The target is the tRNA (guanine-N(7)-)-methyltransferase from Bacteria candidate phyla.

Target sequence: MPRKKYQKISELKTFANVLQPAKPKRINWHAIFSNDRPLILELGCGSGVYTRELAKLFLKKNFVGVDTKGARLWQGAKIALADNLTNVHFLRARVENIESYFALLPLAKGEAGRGSVSQIWLTFPDPFPKKRQAKHRLTAPKFLEMYKKILAPGGELHLKTDDLNLLNYSVETLINAGFRVTEIINNLYVFPVLSFPPALPRGRRKRESRKKTNEILYIQTVYEKKHLAQGKQIHYLKAMR

Starting minibinder sequence: DKEKRDQIIWFMAFLAEQDGLSEEEVIDLFDNPSEEALEKLEEIAKKMSVNEKMNMKYVEEYYEEVLQ

The predicted pose of the binder on its target:
Amino acid sequence: MPRKKYQKISELKTFANVLQPAKPKRINWHAIFSNDRPLILELGCGSGVYTRELAKLFLKKNFVGVDTKGARLWQGAKIALADNLTNVHFLRARVENIESYFALLPLAKGEAGRGSVSQIWLTFPDPFPKKRQAKHRLTAPKFLEMYKKILAPGGELHLKTDDLNLLNYSVETLINAGFRVTEIINNLYVFPVLSFPPALPRGRRKRESRKKTNEILYIQTVYEKKHLAQGKQIHYLKAMR
Amino acid sequence: DKEKRDQIIWFMAFLAEQDGLSEEEVIDLFDNPSEEALEKLEEIAKKMSVNEKMNMKYVEEYYEEVLQ
Repeated sequence: MPRKKYQKISELKTFANVLQPAKPKRINWHAIFSNDRPLILELGCGSGVYTRELAKLFLKKNFVGVDTKGARLWQGAKIALADNLTNVHFLRARVENIESYFALLPLAKGEAGRGSVSQIWLTFPDPFPKKRQAKHRLTAPKFLEMYKKILAPGGELHLKTDDLNLLNYSVETLINAGFRVTEIINNLYVFPVLSFPPALPRGRRKRESRKKTNEILYIQTVYEKKHLAQGKQIHYLKAMR
Repeated sequence: DKEKRDQIIWFMAFLAEQDGLSEEEVIDLFDNPSEEALEKLEEIAKKMSVNEKMNMKYVEEYYEEVLQ
């Protein structure tokens, strides 16, 4: 029988791979993972399909799936335990508070890379389509300032969305926040031709960009397959701190 | 800052391609300033959701460099 929502939330408290802090506070991720491997965050991870699939592909990286919905985290955490994924943890938290959970101390030289956040993934976040809702988008300026504080130098932000307006908004806010947008790909799966921005007009040559498929881009979850079956296009961007 | 301007120009070029302009048409739009080119770029800037006025200032600054 499927578990009820309240039973899932209660059971979640027993999972060793789930953190549910009562108040925003710094988390010792070195102690949690027992190593200093780079951290990759999925914000709004839901049931954690993307988080878990990434962790299976990249055993030398640590993954943290962040979501507020306990019942969704329950499913992801339970599967990760059953699969013995030791490089995955889940954090029940609001994205508004991630700076507190991933804050680094002011760093002595040489410590900046240990346990630092190397990538942030925004996978199908709520687009908040009305202009008055823009401040709630996970790529709104206030969130981007928080991401810059937790990302290591050269750290990456990745967005995967089926909403073209969110994609275009996010490119613009990322540029304005001082990120360098390095990849934009429309229609990632229907005809998987790598799209990259044209060269600046005065240069006339295309930027040196690799026709390299990032294997992470093409992990199709059940969620993505459902959107593709509905005829939706899936868009992607990558930006660097 | 010039880096932000260049990335905004780059993104506007990307949006123009998505509207169906060929690579050659996009290059012409930015390399050959004109009232017609400005009108097209204003249409593109209206599709951008954050700061149309600043984006058009970037276009004007870029055109000044082209005309030098």

All structures and outcomes described here are computed rather than measured, with each effect judged at the predicted binding interface.

With F11Y and M48K installed, the binder is predicted to prove superior to the starting design. In the binder's first helix, Tyr11 keeps the phenylalanine's packing against the target's Asn168 and Val171 and adds hydrogen bonds to the Asn168 backbone and Glu172. Lys48, in the third helix, only grazes Glu172, where methionine had packed, and the binder's Ser49 and Asn55 lose their hydrogen bonds to that residue. The tyrosine hydroxyl is the likelier source of the gain, although it is not tested alone. This variant becomes the reference.

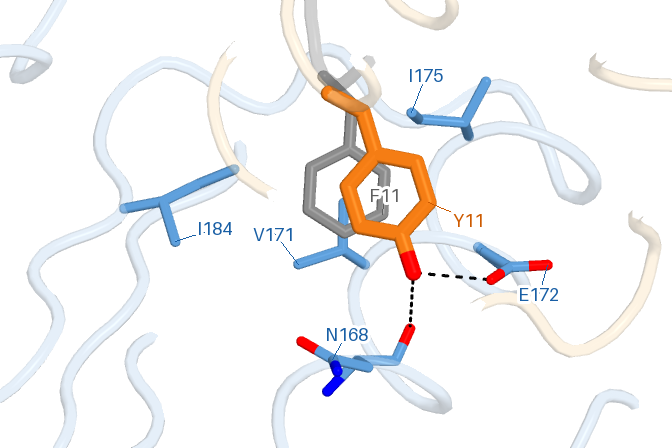
F11Y beside the target's Asn168, Val171 and Glu172, with the old side chain gray, the new one orange and target residues blue. Here and below, any dashes link polar atoms that lie close in one sampled model; the text counts only contacts that most of the models share.

The combination of I27V, D31E, K48Y and Y62F seems to do little to predicted binding, and the reference stands. In the binder's second helix, Asp31 had formed a salt bridge and hydrogen bonds with the target's Arg202, which Glu31 scarcely reaches. However, Val27 now rests on the target's Arg204, and the binder's Glu17 pairs with Arg207. Phe62 moves from the target's Leu200 to Pro201, while Tyr48 remains marginal. Gains and losses along this target loop may cancel.

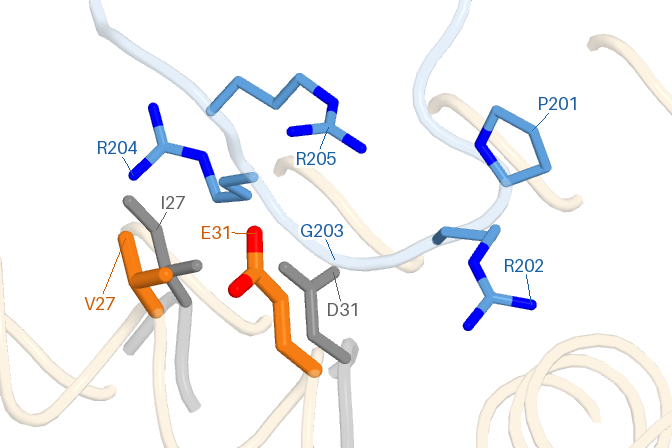
D31E and I27V near the target's Pro201, Arg202, Arg204 and Arg205.

With A13L and Q18I, both in the first helix, predicted binding comes out far weaker than for the reference. No reliable pose emerges. The binder's Gln18 had lain against the target's Leu164 and hydrogen-bonded to Asn168, a bond that isoleucine's side chain cannot make. Ala13 had only brushed the target's Pro201, and leucine might crowd that space. Either edit could be responsible.

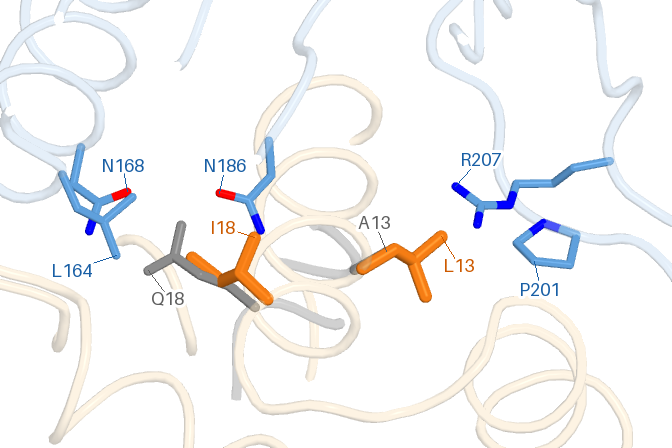
Q18I and A13L with the target's Leu164, Asn168, Asn186 and Pro201.

Introduced into the reference, E3T and N51M produce a large loss in predicted binding. Thr3 gives up a faint contact with the target's Arg180. Met51, in the loop between the binder's third and fourth helices, keeps the backbone hydrogen bond to the target's Glu172 and adds packing there, while the binder's Asp31 loses its bond to the Arg202 backbone. These modest changes do not readily explain the size of the loss.

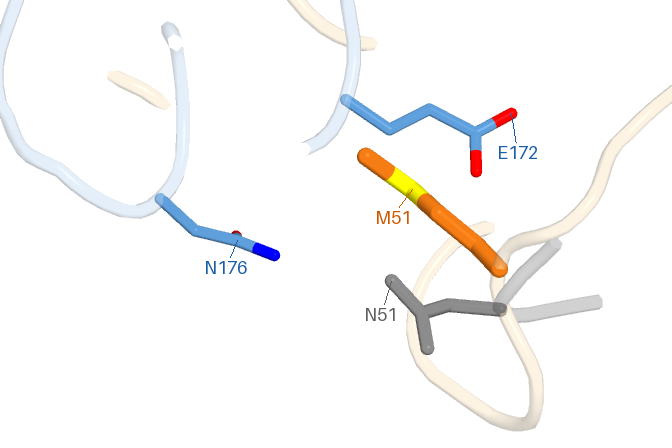
N51M beside the target's Glu172 and Asn176.

The variant with D6E, W10F, F14N and E17L shows improved predicted binding and becomes the reference. The pose shifts. The binder's Phe10 still lies along the target strand from Val181 to Ile184, without the tryptophan's reach to Phe196 and Pro197. Asn14 stays against the target's Ile184 and hydrogen-bonds to Asn186, which phenylalanine could only lean on. Glu6 and Leu17 make no lasting contact. Elsewhere, the binder's Gln7 gains packing on Val181, Gln18 on Asn186, and Asp31 forms a salt bridge with Arg205. Smaller side chains at 10 and 14 may seat the first helix better, but no edit is isolated.

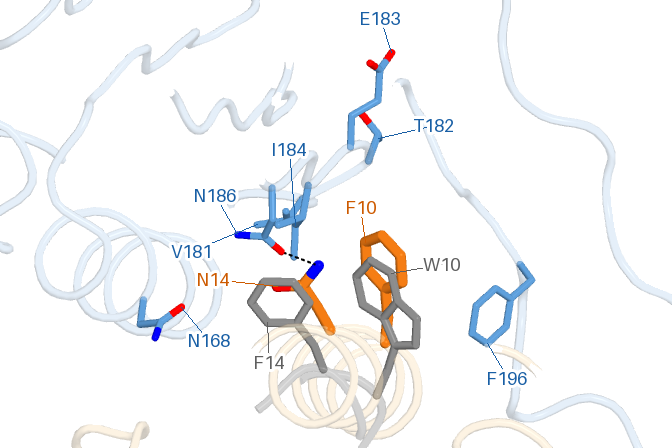
W10F and F14N with the target's Val181 to Ile184, Asn186 and Phe196.

Carrying Y11W and N51K, the binder is predicted to bind far worse than the reference. Trp11 packs against the target's Val171, Glu172 and Ile175 but loses the tyrosine's hydrogen bonds, and Lys51 loses the backbone bond to Glu172. The pose moves, and the binder's Lys4 no longer bonds to the target's Asn176. A new salt bridge from the binder's Lys53 to Glu172 apparently cannot replace the lost polar contacts.

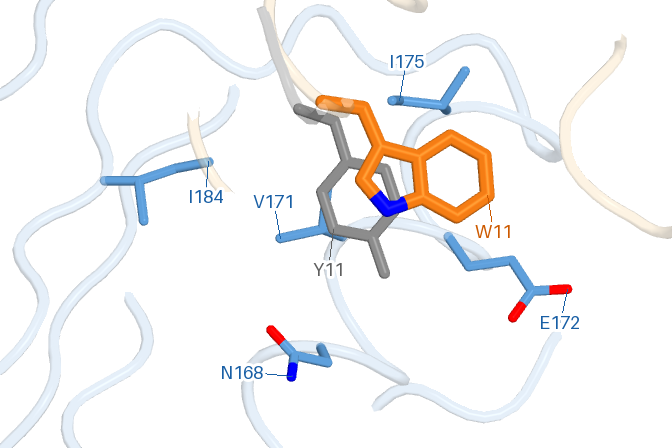
Y11W among the target's Asn168, Val171, Glu172 and Ile175.

With K4L and S49N installed, the binder is expected to prove markedly inferior. Lys4, near the start of the first helix, had laid its aliphatic stem on the target's Ile175 and hydrogen-bonded to Asn176. Leucine has no polar tip and hardly reaches Ile175. Asn49 trades a slight contact with the target's Glu172 for one with Lys131, and the adjacent Val50 loses its packing on Tyr169 and its backbone bond to Glu172. Both the helix and the loop thus seem to lose their hold.

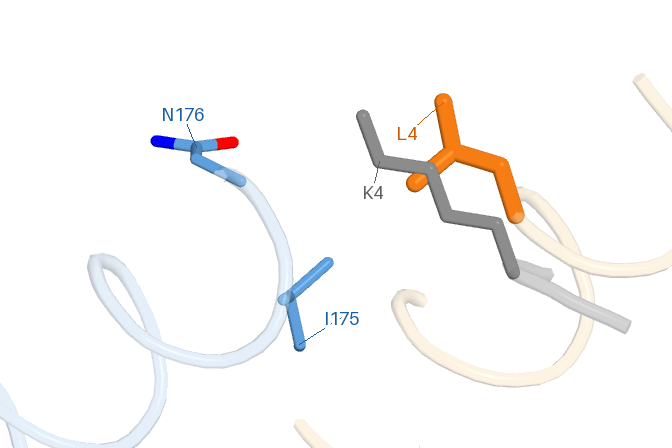
K4L beside the target's Ile175 and Asn176.

The set of N14W, D19E, D31K and V50K seems to hurt predicted binding badly, leaving no dependable pose. Tryptophan puts a bulky ring where the binder's Asn14 had bonded to the target's Asn186. Lys31 places a positive charge where aspartate had paired with the target's Arg205, and Lys50 replaces a valine that rested on Tyr169 and Glu172. Asp19 had no regular partner, so the other edits are more plausible causes.

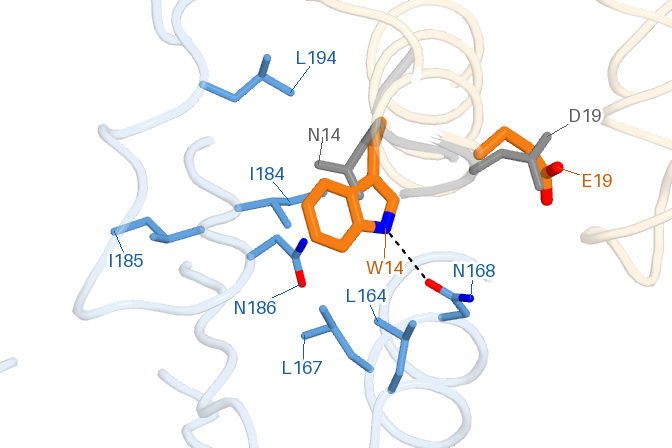
N14W and D19E with the target's Leu164, Asn168, Ile184 and Asn186.

With D31E and N55V, predicted binding comes out stronger than for the reference, and both edits are carried forward. As the pose shifts, the binder's Glu31 packs against the target's Pro201 in place of the aspartate's salt bridge to Arg205. Val55, in the fourth helix, loses the asparagine's slight contact with the target's Glu172. These contacts do not explain the gain, though they suggest that the salt bridge is dispensable.

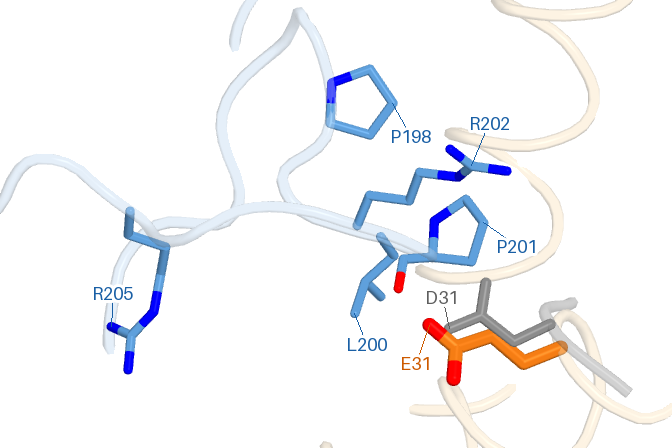
D31E near the target's Leu200, Pro201, Arg202 and Arg205.

Introduced into the reference, Q7N and Y11L produce a steep loss in predicted binding, and the binder cannot be placed with confidence. Its Gln7 had packed among the target's Ile175, Arg180 and Val181 and hydrogen-bonded to the Val181 backbone. Asparagine, shorter by a methylene, may not span that distance. Leu11 lacks both the ring and the hydroxyl that engaged the target's Asn168 and Glu172.

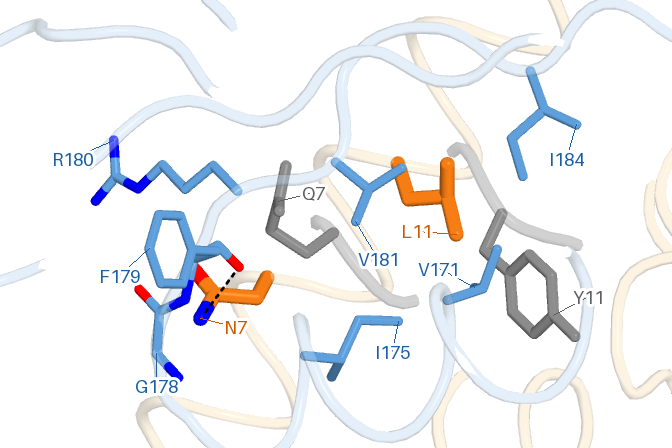
Q7N and Y11L with the target's Val171, Ile175, Arg180 and Val181.

The variant with E23N, L38Y, V55I and Y62F shows greatly reduced predicted binding. All these positions are peripheral: Asn23 grazes the target's Phe196, Ile55 grazes Glu172, and Tyr38 and Phe62 have no stable partner. The clearer changes are indirect. The binder's Ser49 gains a hydrogen bond to Glu172, but Lys48 loses its backbone bond to Asn168 and Val50 its packing on Tyr169 and Glu172. Altered packing within the binder may have displaced this loop.

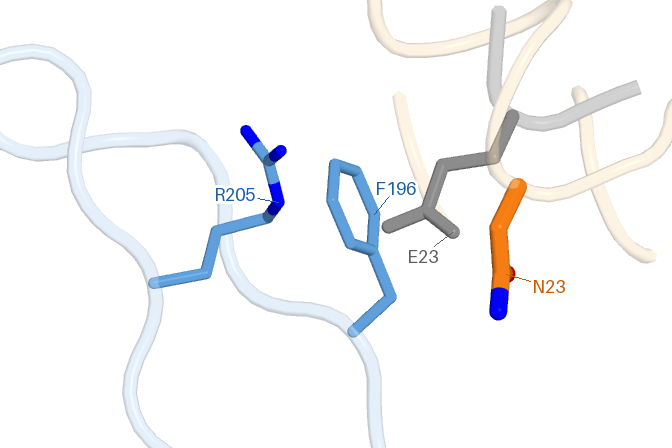
E23N near the target's Phe196 and Arg205.

Carrying F10E and S49H, the binder is predicted to bind much worse than the reference. In the reference, Phe10 covers the target's Val181 to Ile184 along with Ser195 and Phe196, whereas Glu10 keeps only Phe196. A carboxylate probably suits this partly nonpolar patch poorly, particularly beside the target's Glu183. His49 makes no sustained contact, and the binder's Lys4 and Lys48 lose their hydrogen bonds to Asn176 and Asn168, respectively.

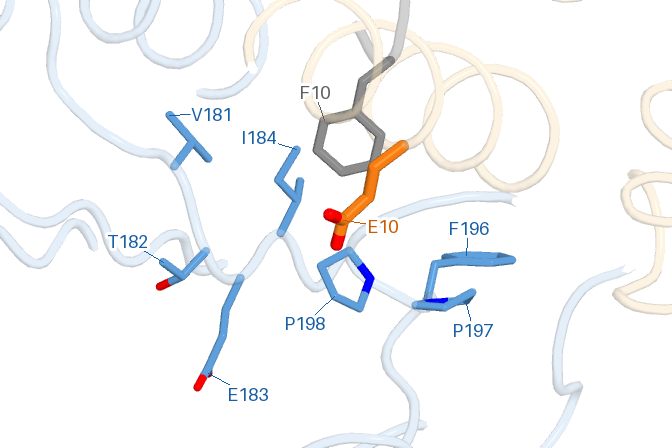
F10E with the target's Val181 to Ile184 and Phe196.

With E23Q and F30T installed in the second helix, the binder is predicted to prove equivalent to the reference, which is retained. Gln23 just brushes the target's Leu194, Thr30 gives up the phenylalanine's slight contact with Pro201, and the binder's Met54 settles against Glu172. Neither edited position had much hold on the target, which probably explains the tolerance.

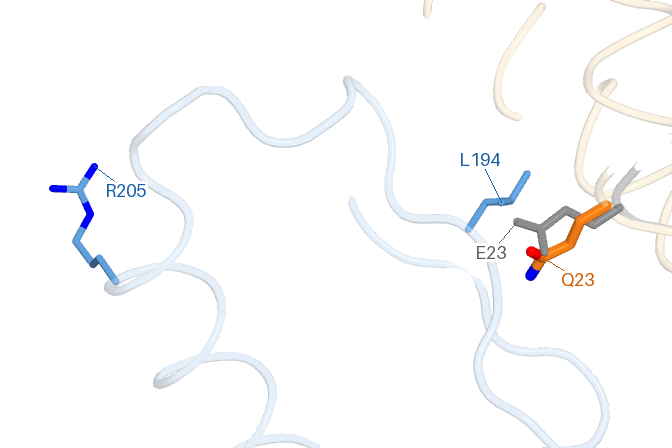
E23Q near the target's Leu194 and Arg205.

The pairing of E3L and Y62H seems to leave predicted binding about where it was, so the reference is kept. The binder's Leu3 skims the target's Arg180 much as glutamate did, and His62 loses only a glancing contact with Pro201. A negative charge at position 3 therefore appears unnecessary, despite the nearby arginine.

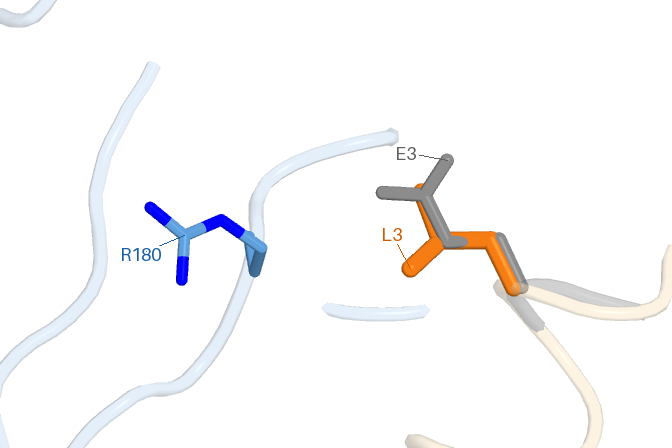
E3L beside the target's Arg180.

With F10I and M54P, predicted binding comes out weaker than for the reference. The binder's Ile10 retains only the target's Phe196, suggesting that hydrophobicity without a broad ring is not enough to cover the strand. Pro54 loses slight contacts with the target's Glu172 and Asn176 and may also disturb the fourth helix. The pose shifts, with the binder's Tyr11 reaching Ile184 and Lys4 losing its bond to Asn176.

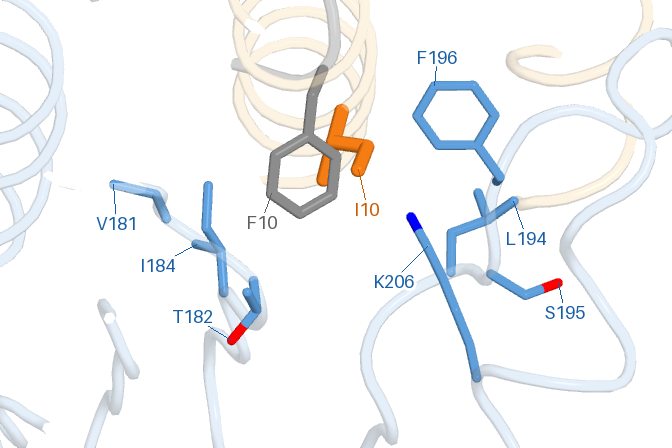
F10I with the target's Val181, Thr182, Ile184 and Phe196.

Introduced into the reference, N14F and K48Y produce a large loss in predicted binding, with no trustworthy pose. Restoring phenylalanine at binder position 14 removes the amide that bonded to the target's Asn186. Lys48 had bonded to the target's Asn168 through its backbone, and tyrosine there appeared earlier in a neutral variant. Suspicion therefore falls more on Phe14, although the surrounding sequence has since changed.

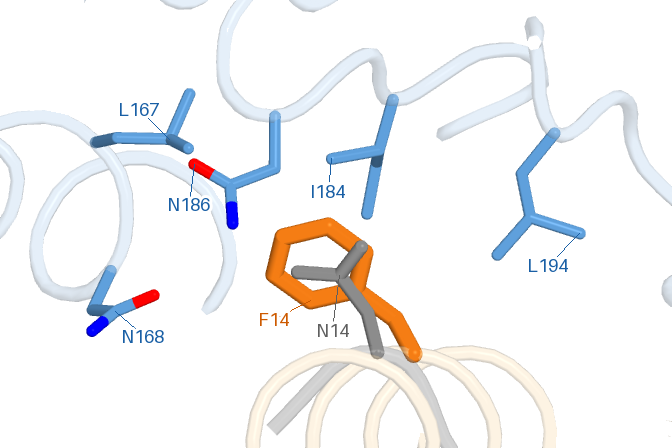
N14F among the target's Leu167, Asn168, Ile184 and Asn186.

The variant with E3D, Q18K, I27E and K48Y shows sharply reduced predicted binding. The binder's Lys18 stays against the target's Asn186 and bonds to Gln233, but abandons Leu164 and Asn168. Glu27 loses the isoleucine's nonpolar packing on the target's Leu200, and Asp3 drifts from Arg180. Tyr48 keeps the backbone bond to Asn168 and adds packing on Leu164. The binder's Lys4, Gln7 and Phe10 also each lose a contact, suggesting a less well seated first helix.

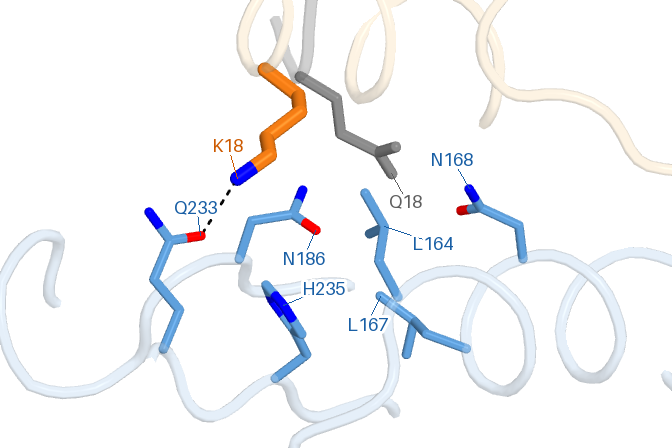
Q18K with the target's Leu164, Asn168, Asn186 and Gln233.

Carrying F10W, N14F, E31D and K48M, all returns to starting residues, the binder is predicted to bind far worse than the reference. Trp10 reaches the target's Pro197 but leaves Thr182, Ser195 and Phe196. Phe14 rests on the target's Ile184 without bonding to Asn186, and Asp31 loses Pro201, while Met48 preserves the backbone bond to Asn168. The result supports the replaced residues as a group without separating their contributions.

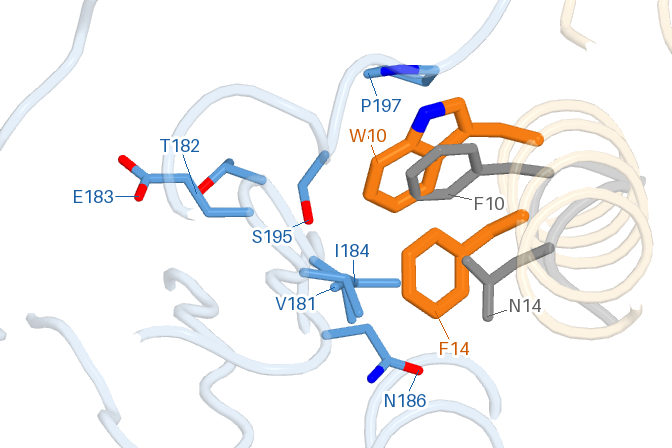
F10W and N14F with the target's Val181, Glu183, Ile184, Asn186 and Pro197.

The best design overall carries D6E, W10F, F11Y, F14N, E17L, D31E, M48K and N55V. It is predicted to bind far better than the starting design, and its interface is modelled with confidence.

Final sequence: DKEKREQIIFYMANLALQDGLSEEEVIDLFENPSEEALEKLEEIAKKKSVNEKMVMKYVEEYYEEVLQ

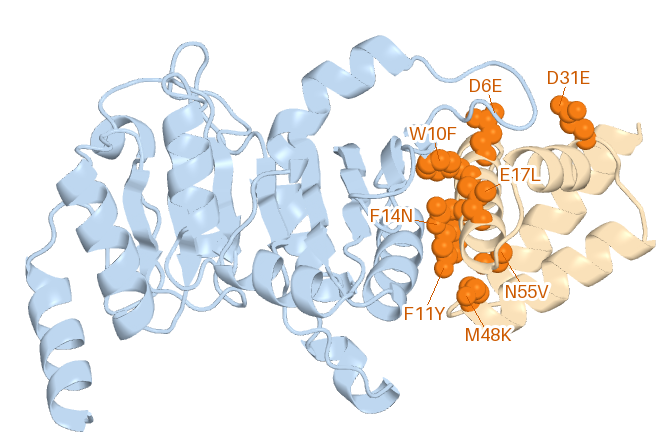
The whole final complex, with the target pale blue, the binder pale orange and side chains that differ from the start as orange spheres.

The predictions favor a binder whose first helix lies against the target's Leu164 to Asn176 helix and the neighboring strand, combining packing with well placed polar groups. Because the edits came in groups, each preference is an inference. On the binder, Lys4 supplies a long stem for the target's Ile175 and a donor for Asn176, with Ile8 also packing on Ile175. Gln7 supplies an amide that reaches the Val181 backbone. Position 10 appears to want a phenyl ring across Val181 to Ile184, and position 11 a tyrosine that packs on Val171 while bonding to Asn168 and Glu172. Neutral amides suit positions 14 and 18, facing the target's Asn186 and Asn168.

Outside that helix, the models favor keeping the binder's Lys48, Val50 and Asn51 positioned so that their backbones bond to the target's Asn168 and Glu172, with valine against Tyr169. The binder's Ile27 and Glu31 add packing on the target's Leu200 and Pro201, while positions 3, 23, 30 and 62 tolerate at least some substitutions. The predictions disfavor aromatic bulk at 14, loss of the ring at 10, shortening at 7, removal of the polar tips at 4, 11 and 18, and edits that displace the loop around Val50.